# Changes to a minibinder against FlgC

The target was the flagellar basal body rod protein FlgC from Hyphomicrobiales.

Target sequence: MSLFSAMSIARSGLDASTRRLEAAASNIANQRTTGPVPGADGATTAYRALAVRETDLPGGGVRTEIVPRSPGWTVEPGPGDPNADERGLVAAPNVDIVTETSDLLMARIGYAAAAKVMKVADDMQKTATDMFV

Starting binder: SDEEYEEILEGLAELDDDQFDRLSDMRLLILLQAVMMAPGASRELRRRFRRWYESLDEERRERIAEVISFFLGRDPEEFFDEDDD

Folding the sequences together gives this model.
């Protein structure tokens, strides 16, 4: 294990937390951005919820991708919604506000933790460098 | 700052087991490192991380212990067994 590897692992955690913050914030902001139930074309203007895929890397750290949730929206009752069809149904974003709020908390905690680890690794690197100048 | 460590510890205390279990091993490693640097992790939090650590296969436990020893000069077992909160 080297200091560069420790910094890389911490940086990957920071990136992962940032992407989860972005995804959760977007989902929360758009939780009510409905669209028409799609016809034969499968098209709708409903917001498609985001998911985050995290993969532990063999050499350490984590790779993080923002991907569309599957499904990105669901068919739900939308009484009074301008997008509702004749049955009163809309395409509603596949967002569970309780889950998103929890993910936001976890992302904030993970960001803070990764930042602390990265700060320590950076200080260790600077101390080692200063000893050889 | 100590305030940031308190936020990390308090936030972790708010997670239920399902939320904790959704975190990947690398995310939990990073969290454990931060928690081990923080003053005053609770006994409950230490037990939760111990349970996760003990659930890992032997190779992964050894690799995590090596990362922590390199970075903090401590073994995870020392942290799990502390009584100072």
């Amino acid at each position: 294990m080297s200091l560069f590897s420790a910094m890389s692992i911490a940086r990957s955690g920071l990136d992962a937390s940032t992407r989860r913050l972005e995804a959760a914030a977007s989902n929360i902001a758009n939780q009510r951005t409905t669209g028409p139930v799609p016809g034969a074309d499968g098209a709708t203007t409903a917001y498609r919820a985001l998911a985050v895929r995290e993969t532990d890397l063999p050499g350490g750290g984590v790779r993080t991708e923002i991907v569309p949730r599957s499904p990105g929206w669901t068919v739900e009752p939308g009484p009074g919604d301008p997008n509702a069809d004749e049955r009163g149904l809309v395409a509603a974003p596949n967002v569970d506000i309780v889950t998103e709020t929890s993910d936001l908390l976890m992302a904030r905690i993970g960001y803070a933790a990764a930042a602390k680890v990265m700060k320590v690794a950076d200080d260790m690197q600077k101390t080692a460098t200063d000893m050889f100048v | 700052s100590d305030e940031e460590y308190e936020e990390i510890l308090e936030g972790l205390a708010e997670l239920d087991d399902d939320q904790f279990d959704r975190l990947s091993d690398m995310r939990l490693l990073i969290l454990l490192q931060a928690v081990m640097m923080a003053p005053g992790a609770s006994r409950e939090l230490r037990r939760r991380f111990r349970r996760w650590y003990e659930s890992l296969d032997e190779e992964r436990r050894e690799r995590i212990a090596e990362v922590i020893s390199f970075f903090l000069g401590r073994d995870p077992e020392e942290f799990f067994d502390e009584d100072d909160d």

All structures, and every verdict on whether a change helped, hurt or preserved binding, were computed rather than measured.

## M26→Q and L31→V

Both changes fell in the binder's helix 3. M26 lay against target D56, G60, G61 and V62, with a backbone hydrogen bond to D56, and L31 touched target I109. In the prediction, the pair severely compromised binding. The variant could not be placed reliably, and neither change could be blamed alone, so the starting design remained the parent.

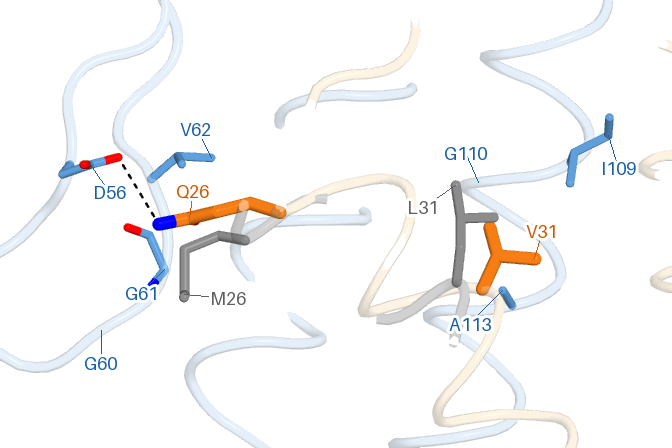
M26→Q and L31→V near target D56, V62 and I109, with old side chains gray, new ones orange and target residues blue. In every panel, a dashed line is a polar contact in that particular model; the discussion ignores those that don't recur across predictions.

## R22→Y

Binder R22, in helix 2, formed a salt bridge with target D103. Predicted binding was preserved, and the parent was retained. Tyrosine found no steady partner, while binder E14 picked up target L105. The salt bridge therefore seemed dispensable in this design.

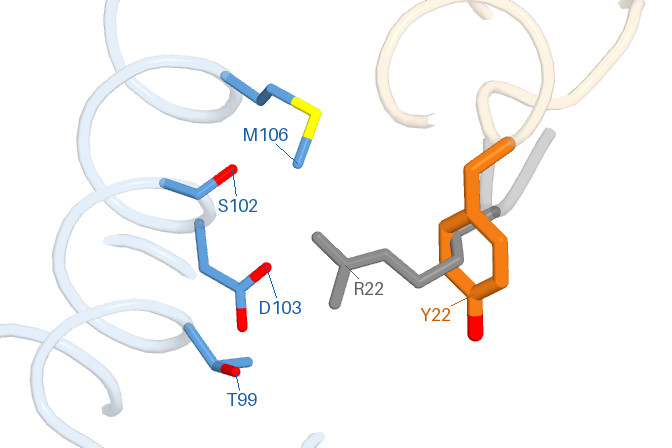
R22→Y beside target S102, D103 and M106.

## R27→K

Binder R27, in helix 3, touched target A16, hydrogen-bonded to S17 and formed a salt bridge with E54, close to the like charge of R20. The variant was predicted to bind more weakly than the parent and was dropped. Its placement was uncertain, but positive charge alone evidently did not replace arginine.

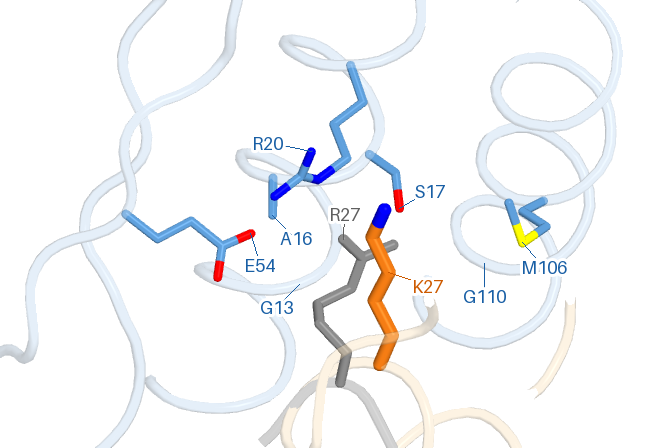
R27→K among target A16, S17, R20 and E54.

## M26→K

This round changed only M26, the binder residue lying against target D56 and G60 to V62. Lysine appeared to compromise binding in the model and was not kept. No dependable pose emerged. A charged tip may have suited the glycine and valine surface poorly, despite the nearby aspartate.

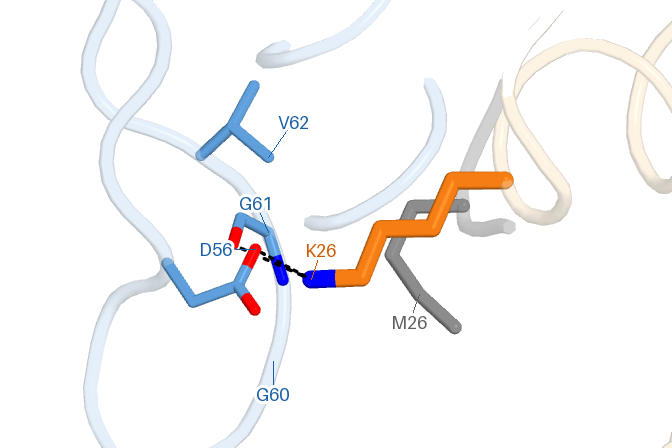
M26→K beside target D56, G60, G61 and V62.

## F71→R

Binder F71, in helix 5, rested on target A6, V117, V120 and A121. Predicted binding was badly impaired, so phenylalanine stayed. The complex had no trustworthy arrangement, plausibly because a charge had replaced an aromatic ring on a wholly nonpolar patch.

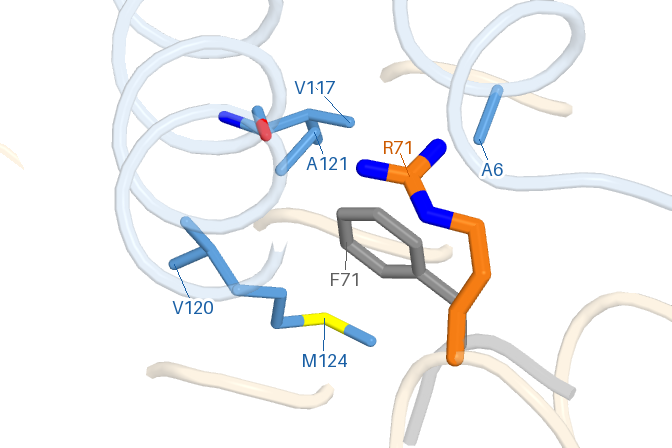
F71→R near target A6, V117, V120 and A121, with the variant laid onto the parent's pose.

## M26→I

Isoleucine replaced the binder methionine that spanned target D56 and G60 to V62. The variant came out weaker than the parent in the prediction and was discarded. I26 still met G61 and V62 but no longer reached D56 or G60. Hydrophobicity apparently was not enough, and the branched shape may have fitted less well.

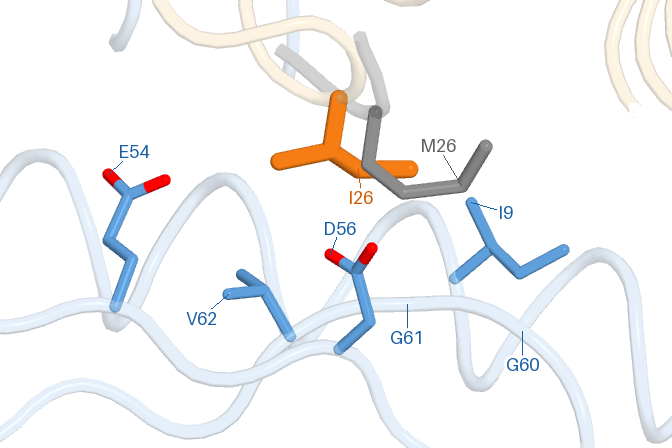
M26→I beside target D56, G60, G61 and V62.

## I30→L

Binder I30, in helix 3, sat against target I9, A113 and A114. The change was computed to weaken binding and was set aside. Leucine contacted target A10 and V117 instead, and binder I8 lost target A113. Binder R27 gained a hydrogen bond to the target M106 backbone, and binder R60 a salt bridge to target D56. In this parent, those gains apparently did not offset the shifted packing.

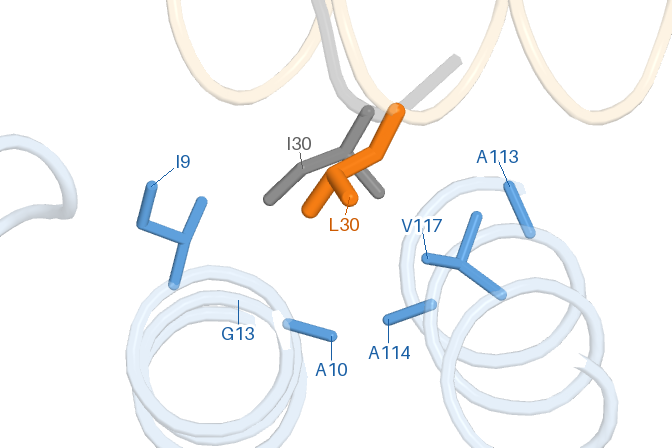
I30→L among target I9, A10, A113, A114 and V117.

## R27→V

Valine replaced the binder arginine that engaged target A16, S17 and E54. Modelled binding was impaired, and the parent stood. The variant's position was unresolved, though a short nonpolar side chain could not have reproduced arginine's polar contacts.

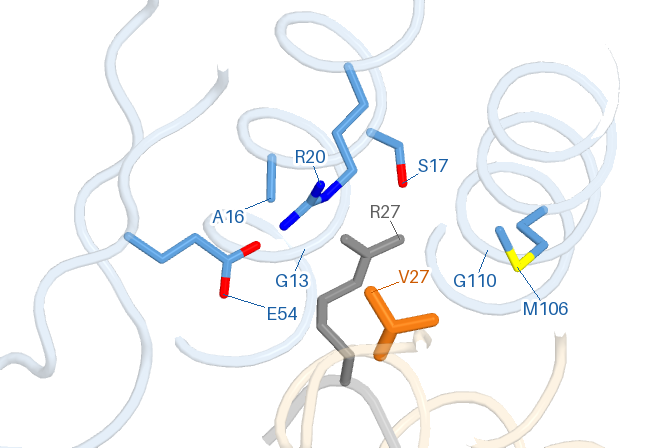
R27→V among target A16, S17, R20 and E54.

## L23→F

Binder L23, in the loop between helices 2 and 3, touched target M106. The variant was predicted to bind more tightly and became the parent. F23 kept that partner, while binder L15, R22 and F71 gained contacts with target I109, M106 and M124, respectively. Aromatic rings pair well with methionine, and this one may have settled the wider interface.

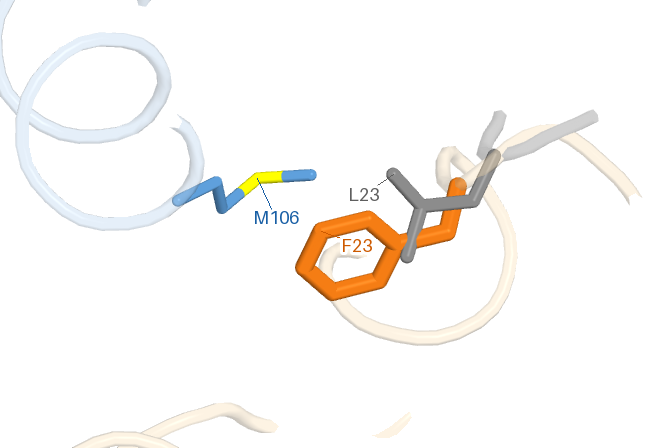
L23→F beside target M106.

## R27→Q and V67→I

In the new parent, binder R27 lay against the like-charged target R20 and no longer bridged to E54. Binder V67, in helix 5, touched target M1 and I9. Together the changes appeared to boost computed binding, and both were carried forward.

Q27 and I67 kept the same partners. Binder R63 gained a hydrogen bond to the target G59 backbone, while binder R22 lost one to target S102 and binder M37 lost target K116. Glutamine may have relieved repulsion while staying polar, and isoleucine may have filled more space, but neither was tested alone.

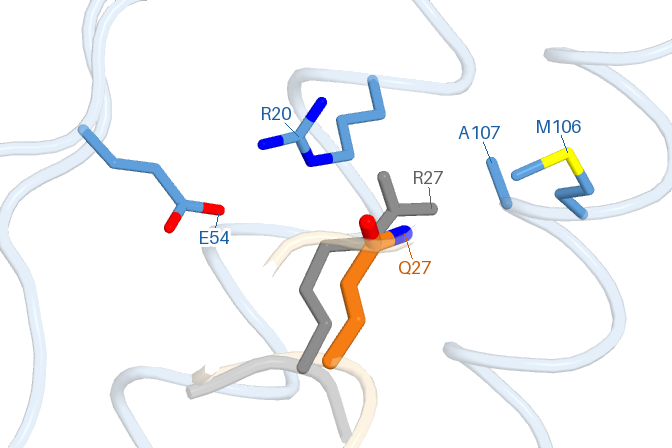
R27→Q near target R20 and E54.

## D81→E

Binder D81, in helix 6, had no lasting contact with the target. Predicted binding was unchanged, and the change was not adopted. Glutamate also stayed clear of the target, which probably explains the indifference.

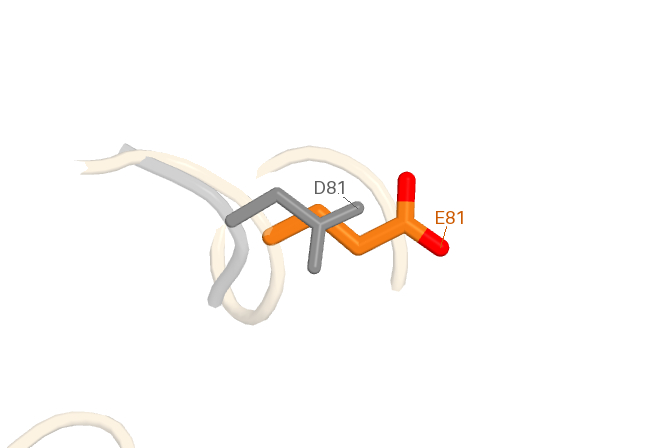
D81→E, with no target residue close enough to be drawn.

## M26→A and F70→S

Binder M26 now touched target G61 and V62, and F70, in helix 5, covered target M1, S2, L3 and A6. Variant and parent were predicted to bind about equally, so the parent stayed.

A26 reached only V62. S70 touched M1 and hydrogen-bonded to the backbone of M1 and S2. Binder I30 and F71 gained target I9 and A6, while binder Q33 and R60 lost target V117 and D56. The new hydrogen bonds may have offset lost packing, though the two changes could not be separated.

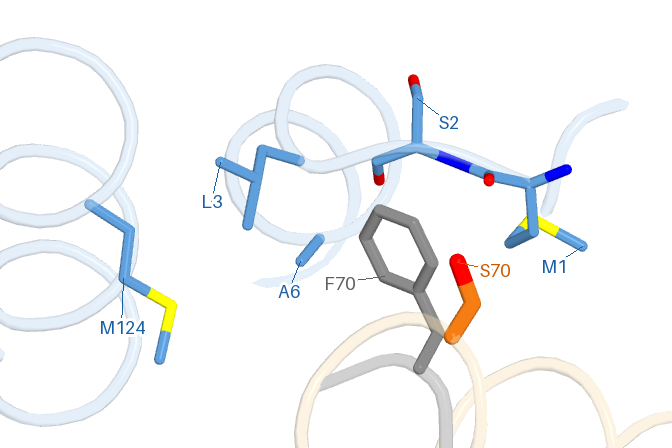
F70→S beside target M1, S2, L3 and A6.

## R22→F and R63→H

Binder R22 bridged to target D103 and touched M106, and R63, in helix 5, hydrogen-bonded to the target G59 backbone. The pair sharply reduced predicted binding and was rejected.

F22 retained only M106, and H63 had no steady partner. Binder E4, Q27 and Q33 also lost packing with target K116, R20 and V117. Since R22→Y had been tolerated, the lost salt bridge alone was an unconvincing explanation, and the cause remained open.

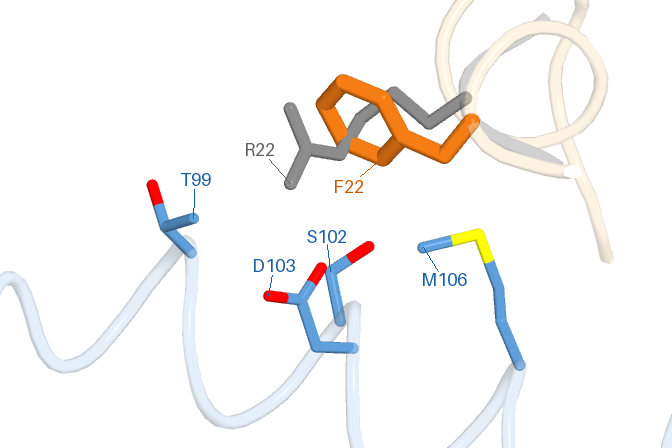
R22→F beside target S102, D103 and M106.

## M26→H

Histidine replaced the binder methionine resting on target G61 and V62. Predicted binding improved, and this variant became the parent. H26 kept both contacts and added a hydrogen bond to target S12. Binder M37 and F71 picked up target K116 and A6, while binder R63 lost its bond to target G59. The compact, mostly uncharged ring probably suited a site offering both a shallow surface and a hydroxyl.

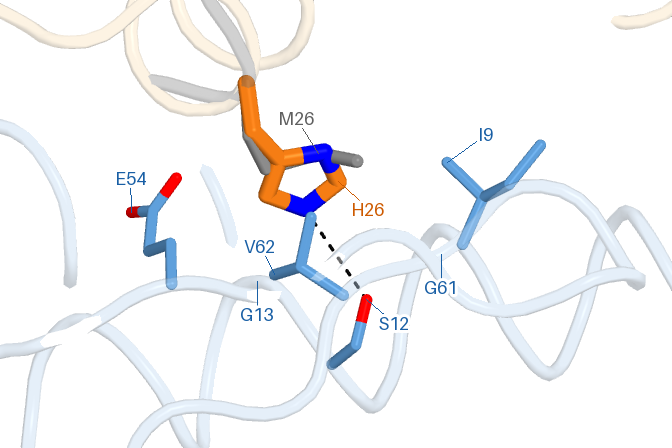
M26→H among target S12, G61 and V62.

## H26→R

Binder H26 hydrogen-bonded to target S12 and lay against G61 and V62. The arginine variant was predicted to bind far more weakly, so histidine stayed. R26 formed a salt bridge with target D56 and kept V62, but gave up S12 and G61. Binder S24 lost its hydrogen bond to target E54, and packing shifted around binder R22, I30 and F70. As with lysine, a long charged side chain seemed a poor fit.

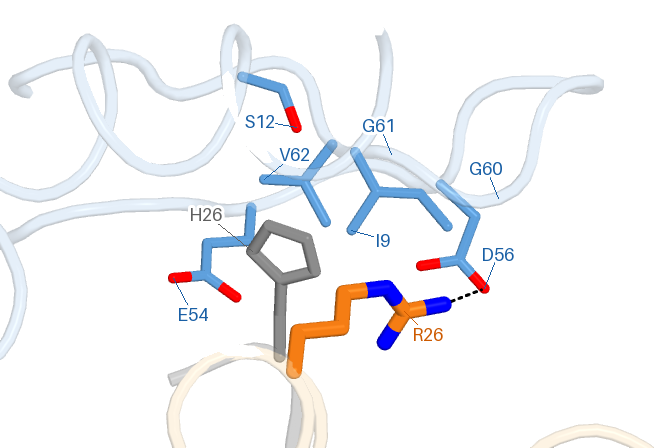
H26→R among target S12, D56, G61 and V62.

## G11→V and F23→L

Binder G11, in helix 1, only grazed target I109, and F23 rested on target M106. The combination appeared neutral in the prediction and was not taken forward. V11 contacted target L105 and I109, and L23 kept M106, while binder I30 and L31 lost target V117 and A113. Valine's added packing may have balanced the loss of the ring, but it was not tested alone.

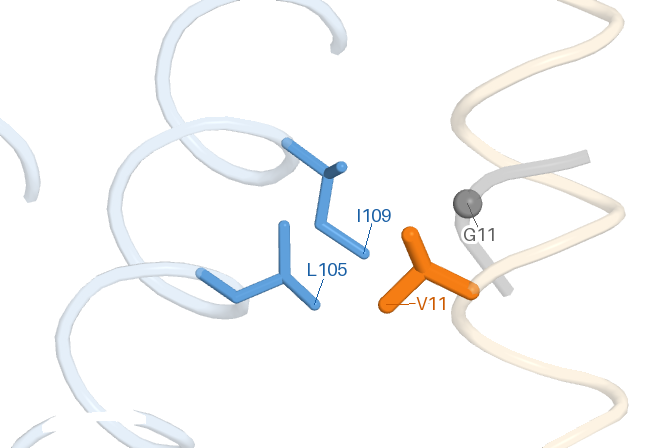
G11→V beside target L105 and I109.

## I30→L

In this parent, binder I30 touched target A113, A114 and V117. Modelled binding was preserved, and isoleucine was retained. L30 kept A114 and V117 and traded A113 for G13. Binder H26 gained packing and a backbone hydrogen bond with target I9, while binder M37 lost target V117. The same change had been unfavorable earlier, suggesting that its effect depended on the surrounding residues.

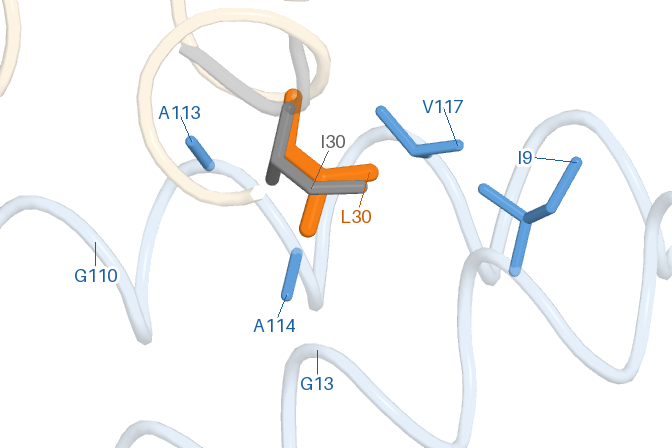
I30→L among target G13, A113, A114 and V117.

## The best design

The best design carried L23→F, M26→H, R27→Q and V67→I. It was predicted to bind far better than the starting design, with a confidently modelled interface.

Final binder: SDEEYEEILEGLAELDDDQFDRFSDHQLLILLQAVMMAPGASRELRRRFRRWYESLDEERRERIAEIISFFLGRDPEEFFDEDDD

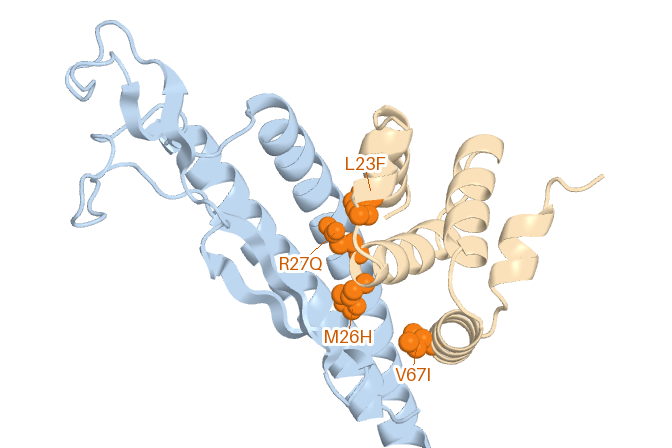
The final complex, with the target pale blue, the binder pale orange and side chains that differ from the start as orange spheres.

## What FlgC wants from a binder

The predictions favored nonpolar coverage of the target helix from M106 to M124, supplied by binder I8, L12, L15, F23, I30, L31, A34, M37 and F71. Phenylalanine was favored at 23, against target M106, and over arginine at 71. Isoleucine at 30 matched or beat leucine. Binder I67 and F70 covered the target's N-terminal region, although serine at 70 was tolerated alongside A26.

Among the polar positions, the predictions favored histidine at 26, reaching target S12, G61 and V62. They also favored neutral glutamine at 27, beside target R20, when paired with I67. Binder E4, Q19, R22 and S24 made polar contacts with target K116, S102, D103 and E54, respectively, though the R22 salt bridge was dispensable when tested alone.

The changes to avoid, by the same predictions, were lysine, arginine or isoleucine at 26, lysine or valine at 27, arginine at 71, and the pairs M26→Q with L31→V and R22→F with R63→H.